Minibinder variants against a ClpS core domain protein

The site on this target, a ClpS core domain-containing adaptor protein from a marine metagenome, posed a mixed chemical problem. Its helices presented greasy methionine, isoleucine and leucine side chains beside acidic and polar ones, so a binder faced both groups that shed water readily and groups that do not.

Target sequence: MEIVIETPQIQDPKRHVKVRPKIKKPNLFAVILVNDNFTTMEFVIYILKTIFEKSDEEAMAIMLNVHQKGKGTAGVYPFQIAEQKAYETKMAAQANEYPLQVELDEIDT

Starting 75-residue minibinder: DAFELLSKRQRKKLLEMMDELKKEGITEKEVEYAADFFLEFYESVLKNMSEDKVIRMLEVFFKQMAPNFLEKAAQ

Here is the predicted structure of the unmutated complex.
């Protein structure tokens, strides 16, 4: 059995290129903040404006949803970005000793 | 008292938004709760913003709160 060692790729115009499968639209994920009795309004606004890049008005509206409905969507992103932002939020909360919980919800459309 | 920290224009706007909720059939108790919650939010987050910015935030706040009260009342 011969082992082919991968070398720097040479662009060969005579080579038949395998047809790439068409990429379906990426699924999006909502980053959800969960209400608790200890995380302050100021901290929630801070993370929404910094990590999630929300305006003052948007951050307030999301914070009100968290307070009134128990949960609020901080933003919607492809999985890798949503996961990164959820992680950053958890780390910021831990650093400030807040028990803020963060969830990711897949969006079907 | 955070109400006394508001400008005259901001106080007038707060009272107008509270009155609009009452006209929509939201109870006085819920309207007072919304006002008290806004004043707490003002003191912690909004107090260093411009007068006009706080007025816009008041409008957004009360428009956001109204559906929640009406939705609960319909239950």
């Amino acid at each position: 059995m011969e082992i082919v060692i991968e070398t720097p790729q040479i662009q060969d115009p005579k080579r038949h290129v395998k047809v790439r499968p068409k990429i379906k639209k990426p699924n999006l994920f909502a980053v959800i903040l969960v209400n608790d009795n200890f995380t302050t309004m100021e901290f929630v606004i801070y993370i929404l404006k910094t990590i999630f890049e929300k305006s003052d008005e948007e951050a307030m509206a999301i914070m009100l949803n968290v307070h009134q409905k128990g949960k609020g969507t901080a933003g919607v992103y492809p999985f890798q970005i949503a996961e990164q932002k959820a992680y950053e939020t958890k780390m910021a909360a831990q650093a400030n000793e807040y028990p803020l919980q963060v969830e990711l919800d897949e969006i079907d459309t | 008292d955070a109400f006394e920290l508001l400008s005259k224009r901001q106080r007038k706007k707060l009272l107008e938004m509270m009155d609009e909720l009452k006209k929509e059939g939201i109870t006085e108790k819920e309207v007072e709760y919304a006002a008290d919650f806004f004043l707490e939010f003002y003191e912690s987050v909004l107090k260093n913003m411009s007068e006009d910015k706080v007025i816009r935030m008041l409008e957004v706040f009360f428009k956001q709160m109204a559906p929640n009260f009406l939705e609960k009342a319909a239950q």

All structures and effects on binding were computed, and none was tested experimentally.

In the starting model, binder helices 2 and 3 lay across target Met41, Ile45, Met60, Met63 and Leu64. They also met the target's acidic Glu42, Asp56 and Glu57 and its polar Asn65, His67 and Gln68. Each variant was made from the best design so far.

1. F37Y/F69K changed binder Phe37, which rested on target Met41, Leu64 and His67, and binder Phe69, which grazed target Gln68. Edited this way, the binder was predicted to bind much less strongly. No reliable pose emerged. Burying a new hydroxyl among nonpolar groups may have been costly, but the lysine could also have contributed.

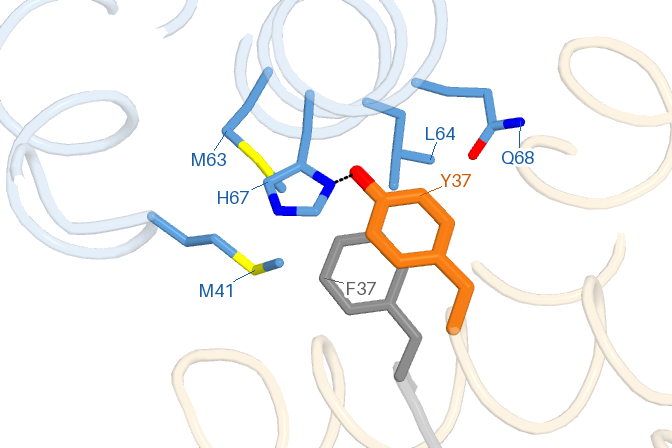
F37Y is shown with the old side chain gray, the new one orange, and target Met41, Met63, Leu64, His67 and Gln68 blue. The close-ups each come from a single predicted structure, whose polar contacts are dashed; only those that persist from model to model count as bonds in the text.

2. E40F/F41S/V45F altered binder helix 2, where Glu40 touched target Met41, Phe41 lay on target Met41, Ile45, Met60 and Met63, and Val45 met target Glu42 and Ile45. With these substitutions, the modeled complex seemed far more loosely bound, and its geometry was uncertain. Serine probably left a hydrophobic gap that the neighboring new rings could not fill.

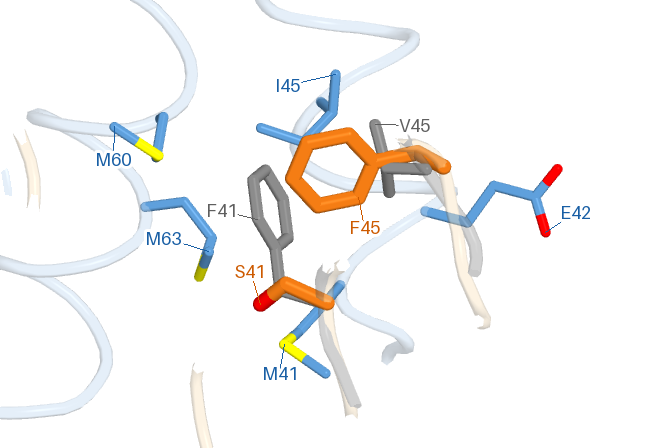
F41S/V45F is overlaid on the earlier pose, beside target Met41, Glu42, Ile45, Met60 and Met63.

3. F41V/S44R/M57V replaced the binder's Phe41 on the target's methionine cluster, its Ser44 at the fringe of target Met41 and Glu42, and its Met57 on target Asp56, Glu57 and Met60. Against the best design so far, it likely lost heavily on predicted binding. The binder could not be placed reliably. Valine is nonpolar but short, so both valines may have lacked the reach of the originals.

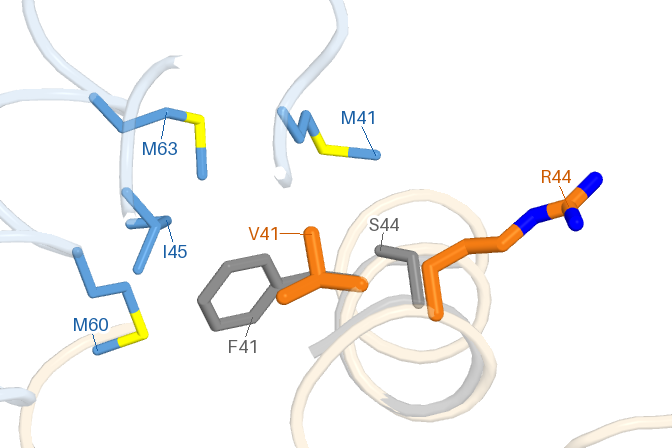
F41V/S44R is laid onto the earlier pose, near target Met41, Ile45, Met60 and Met63.

4. K53Y/F61L changed binder helix 3, where Lys53 formed salt bridges with target Asp56 and Glu57, and Phe61 covered target Met60 and Leu64. The edited binder was predicted to hold the target much less strongly. No dependable arrangement was found. Tyrosine cannot form those salt bridges and leucine offers less surface than phenylalanine, so either could have mattered.

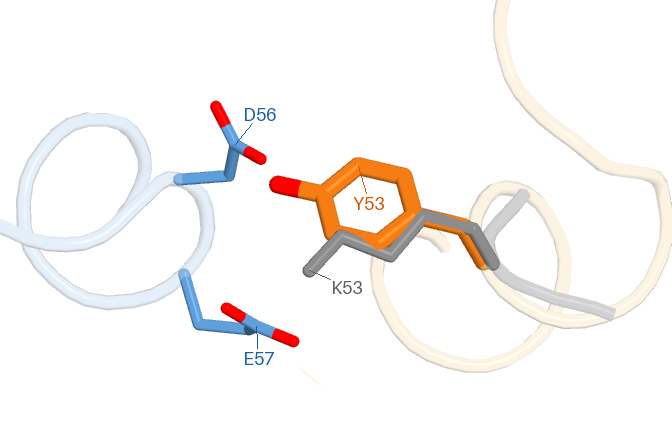
K53Y is superimposed on the earlier pose, with target Asp56 and Glu57.

5. Y33L/V45K replaced binder Tyr33, hydrogen-bonded to target His67, and binder Val45, seated against target Glu42 and Ile45. With this pair, the computed complex seemed much looser, and its contacts remained unresolved. Plausible costs were the loss of the hydroxyl and a charge placed beside target Ile45, despite the acid nearby.

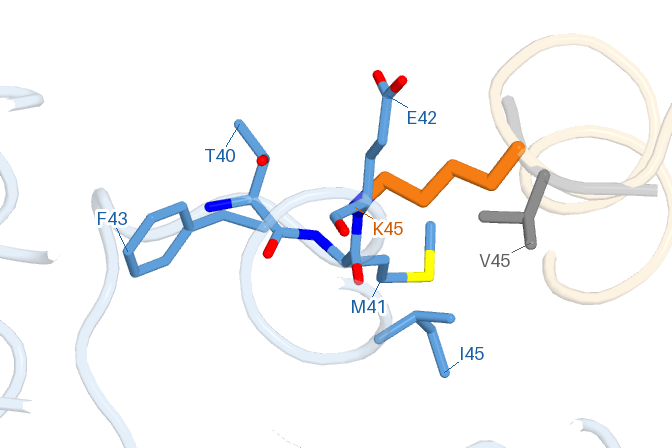
V45K is overlaid on the earlier pose, near target Met41, Glu42 and Ile45.

6. F41H/M49Q exchanged binder Phe41, amid the target's methionines, and the binder's loop residue Met49, which leaned on target Asp56. Against the best design so far, it likely lost by a wide margin in predicted binding. The model settled on no trustworthy pose. Histidine kept a ring, but a smaller, polar one that probably suited the greasy surface poorly; the glutamine's share was unknown.

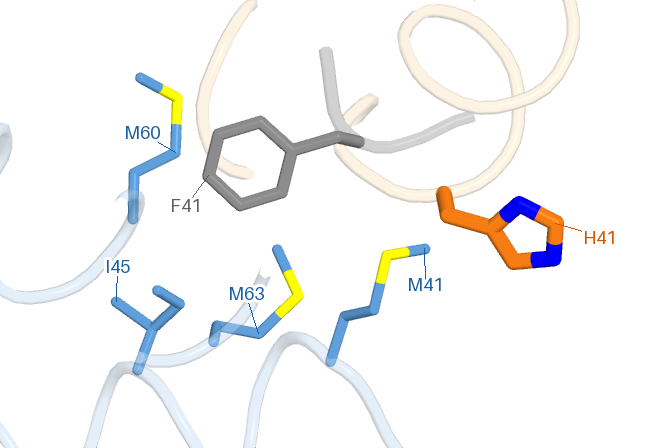
F41H is set on the earlier pose, among target Met41, Ile45, Met60 and Met63.

7. F61L/E71R changed binder Phe61, on target Met60 and Leu64, and binder Glu71, which had no stable target contact. So edited, the binder was expected to bind less strongly. Leu61 kept the ring's partners, while binder Tyr33 gained a hydrogen bond to the backbone of target Gln68 and binder Met65 reached target Leu64. Leucine may have covered the surface less fully. The larger loss in variant 4, which shared F61L, suggested that K53Y had carried its own cost.

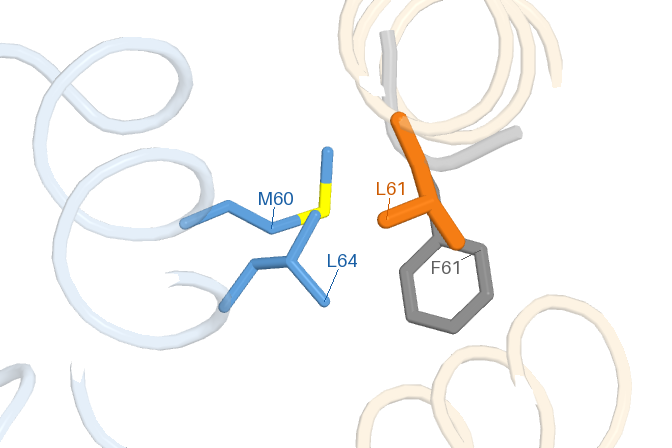
F61L is shown against target Met60 and Leu64.

8. K23R/V60L altered binder Lys23, on helix 1 outside the interface, and binder Val60, on helix 3 against target Met60. With these substitutions, the modeled complex seemed far more tightly bound, and the variant became the best design so far. Binder Leu60 now lay against target Glu57. Its extra length may have let it cover the nonpolar stem of that glutamate, although neither substitution was tried alone.

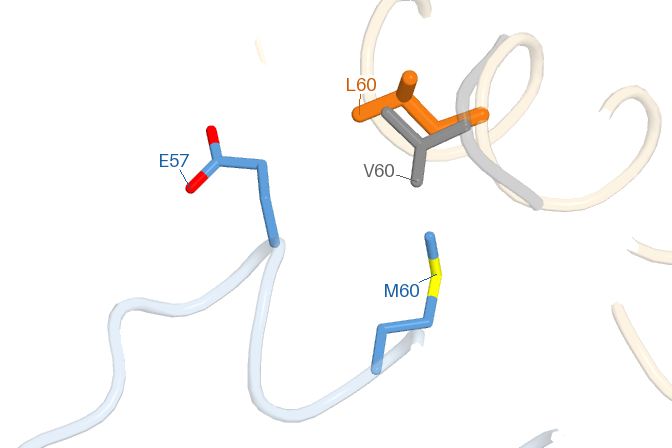
V60L is shown with target Glu57 and Met60.

9. Y33W/F41Y/L60Q replaced the binder's Tyr33, bonded to target His67, its Phe41 in the methionine cluster, and its Leu60 on target Glu57. Against the best design so far, it likely lost heavily on computed binding. Trp33 lay on target Leu64, His67 and Gln68 without the hydrogen bond, Tyr41 no longer touched target Met63, and Gln60 still met target Glu57. Elsewhere, binder Val45 left target Glu42, binder Met49 left target Asp56, and binder Gln64 lost its hydrogen bond to target Asn65. The bulkier rings may have shifted the whole interface.

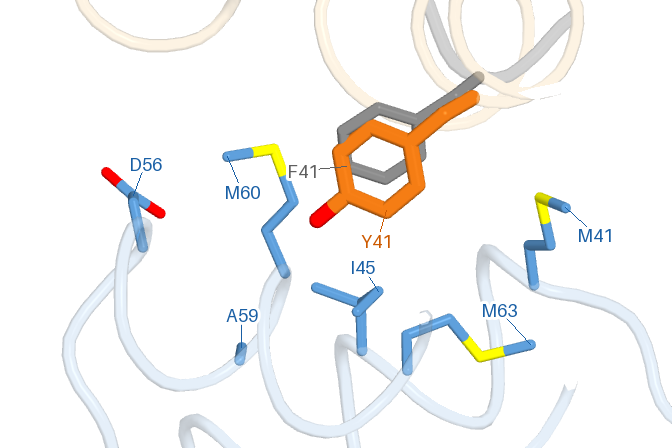
F41Y is shown among target Met41, Ile45, Met60 and Met63.

10. S44K/R56H/L58T changed binder Ser44, which brushed target Met41 and Glu42, binder Arg56, then salt-bridged to target Glu57, and binder Leu58, which lacked a lasting target contact. The edited binder was predicted to bind more strongly and was carried forward. Lys44 rested on target Glu42 and His56 on target Glu57. A longer, positive side chain beside an acid may have offset the lost salt bridge, but no new bridge appeared and the three effects were not separated.

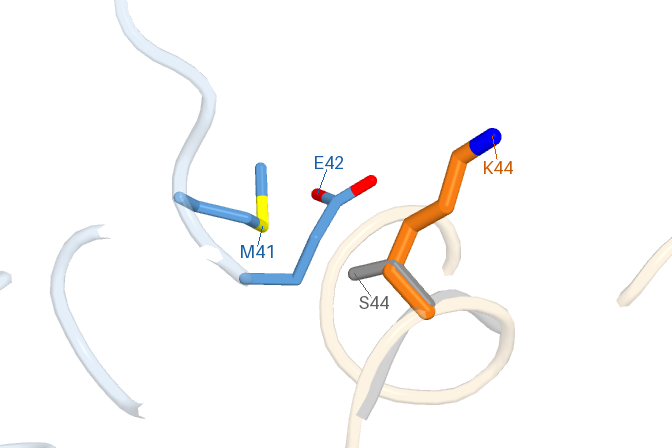
S44K is shown beside target Met41 and Glu42.

11. F41K/L60A exchanged binder Phe41, on the target's methionines and Ile45, and binder Leu60, on target Glu57. With both changes, the predicted complex seemed far more loosely bound and had no well-defined pose. Lysine would have brought an unpaired charge into a nonpolar patch, and alanine was probably too short to replace the leucine.

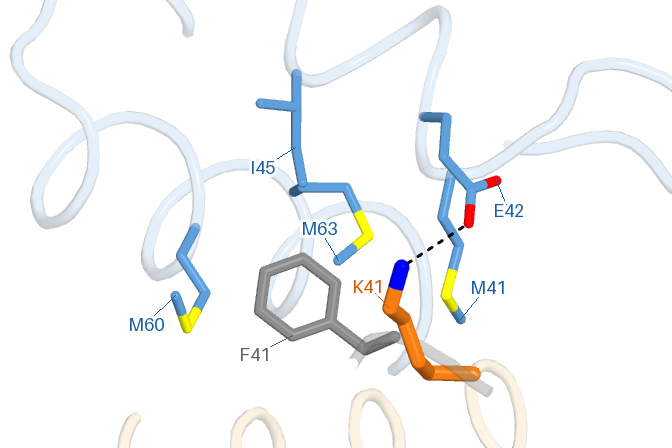
F41K is shown with target Met41, Glu42, Ile45, Met60 and Met63.

12. K44S/V45I/H56R altered the binder's Lys44 on target Glu42, its Val45 on target Glu42 and Ile45, and its His56 on target Glu57. Against the best design so far, it likely lost on predicted binding. Binder Ser44 and Ile45 kept the same partners, but Arg56 made no persistent contact. Undoing two substitutions from variant 10 may have explained the loss, though crowding by the larger isoleucine was also possible.

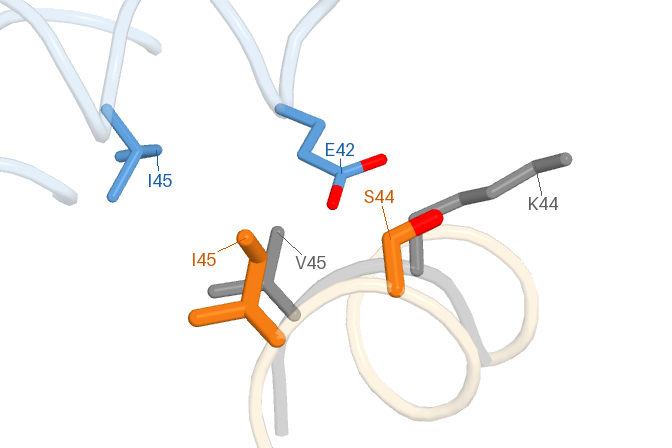
K44S/V45I is shown against target Glu42 and Ile45.

13. L6M/E24Q changed binder Leu6, in a loop, and binder Glu24, on helix 1, neither in regular contact with the target. Edited this way, the binder was expected to bind about as strongly, and the pair was not kept. The new residues also stayed off the target, which probably explained the tie.

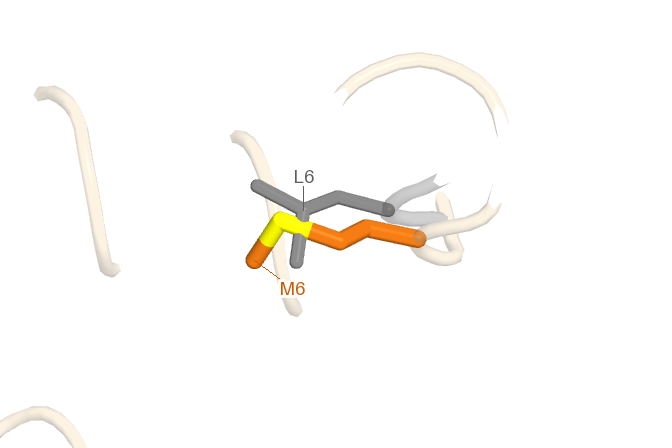
L6M is shown with no target residue near enough to draw.

14. Y33N/K53E/M57V replaced the binder's Tyr33 at target His67, its Lys53 at target Asp56 and Glu57, and its Met57 across those acids and target Met60. With these substitutions, the modeled complex seemed much more loosely bound. No credible placement resulted. Glutamate facing the acids probably turned attraction into repulsion, and the two shorter side chains may have given up further contact.

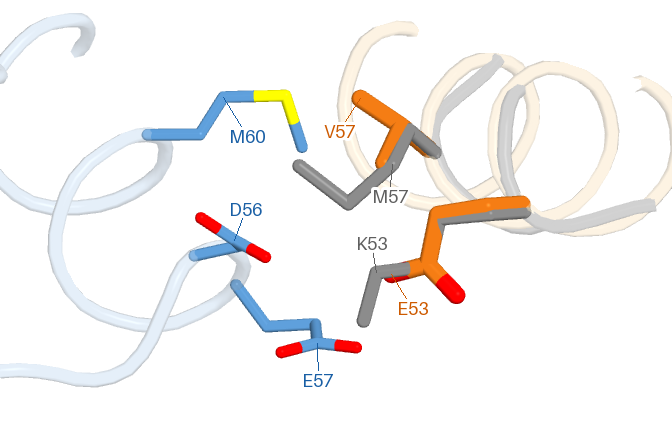
K53E/M57V is laid onto the earlier pose, beside target Asp56, Glu57 and Met60.

15. Y33E/F37L/K72M changed binder Tyr33, bonded to target His67, binder Phe37, by then on target Met41, Met63, Leu64 and His67, and binder Lys72, which had no firm target partner. Against the best design so far, it likely lost on computed binding. Glu33 held no stable contact and Leu37 retained only target His67. Met72 skimmed target Gln68, to which binder Asn68 gained a hydrogen bond. These peripheral gains apparently did not make up for the two rings.

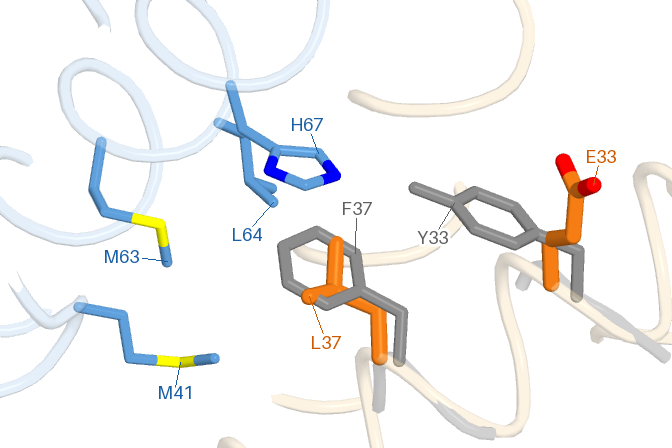
Y33E/F37L is shown with target Met41, Met63, Leu64 and His67.

16. K29E/E30Q altered binder Lys29 and Glu30, early in helix 2 and without sustained target contacts. The edited binder was predicted to bind roughly as strongly, and it was not carried forward. Neither replacement engaged the target, so these charges probably lay too far from it to matter much.

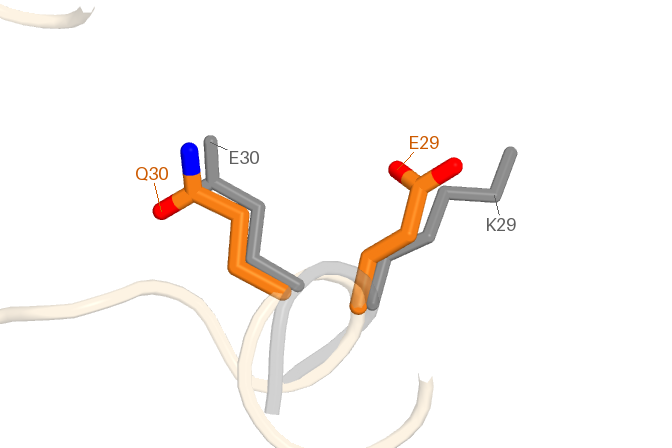
K29E/E30Q is shown with no target residue within drawing range.

17. F37Q/F41M/F61W replaced three binder phenylalanines that together covered target Met41, Ile45, Met60, Met63, Leu64 and His67. With all three exchanged, the computed complex seemed far looser, and its contacts could not be assigned. A polar amide, a flexible chain and a larger ring presumably failed to reproduce the fit, though no single one could be blamed.

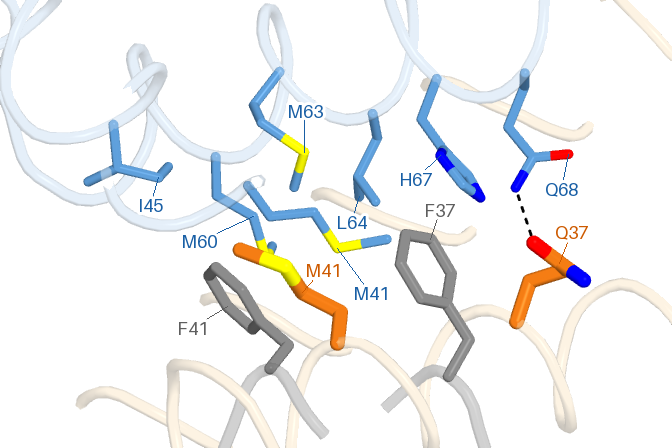
F37Q/F41M is shown among target Met41, Ile45, Met60, Met63, Leu64 and His67.

18. E30Q/D52E changed binder Glu30 on helix 2 and binder Asp52 on helix 3, neither of which consistently touched the target. Against the best design so far, it likely tied on predicted binding, and it was set aside. Both substitutions were conservative and formed no lasting contact, so the interface was probably undisturbed.

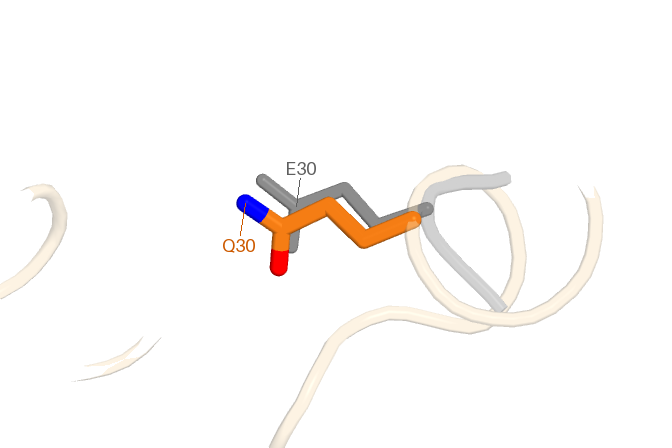
E30Q is shown with no target residue close enough to include.

19. V45A/M49Q altered binder Val45, on target Glu42 and Ile45, and binder Met49, on target Asp56. With this pair, the modeled complex seemed much more loosely bound. Ala45 had no stable contact, and Gln49 only brushed target Asp56. Losing nonpolar bulk probably loosened the end of helix 2 and the adjoining loop.

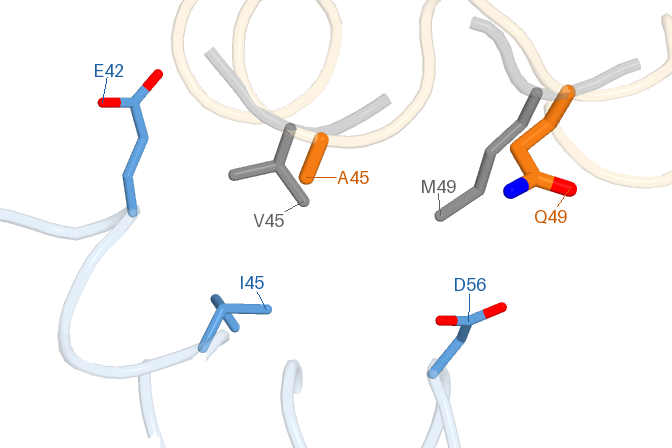
V45A/M49Q is shown with target Glu42, Ile45 and Asp56.

The best design overall was variant 10, which carried K23R/S44K/R56H/L58T/V60L. It had a confidently modeled interface and was predicted to bind far more strongly than the starting design.

Final sequence: DAFELLSKRQRKKLLEMMDELKREGITEKEVEYAADFFLEFYEKVLKNMSEDKVIHMTELFFKQMAPNFLEKAAQ

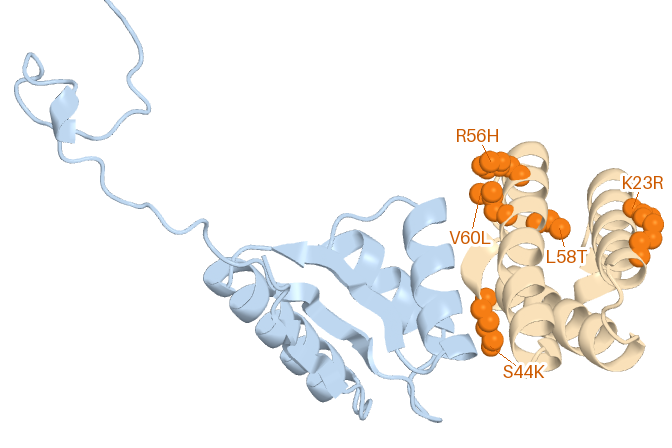
The whole final complex is shown with the target pale blue, the binder pale orange, and side chains that differ from the start as orange spheres.

The predictions favored a nonpolar, aromatic center, with binder Phe37, Phe41 and Phe61 covering the target's methionines, Ile45 and Leu64. Every variant that replaced Phe41 fared far worse, although each also carried other substitutions. Around this center, they favored nonpolar side chains with enough reach: binder Val45, Met49, Met57 and Leu60, all of which lay against acidic target residues.

At the rim, the favored design paired binder Lys53 with target Asp56 and Glu57, and set binder Lys44 and His56 against target Glu42 and Glu57, respectively. It also kept hydrogen bonds from binder Tyr33 to target His67, and from binder Gln64, which was never varied, to target Asn65 and the backbone of target Ala61. Variants confined to positions outside the interface made little difference. The changes to avoid, as far as these combined substitutions could show, were smaller, bulkier or more polar replacements for the central phenylalanines, shortening binder Val45 or Met57, and giving up the binder's Tyr33 hydrogen bond or Lys53 charge.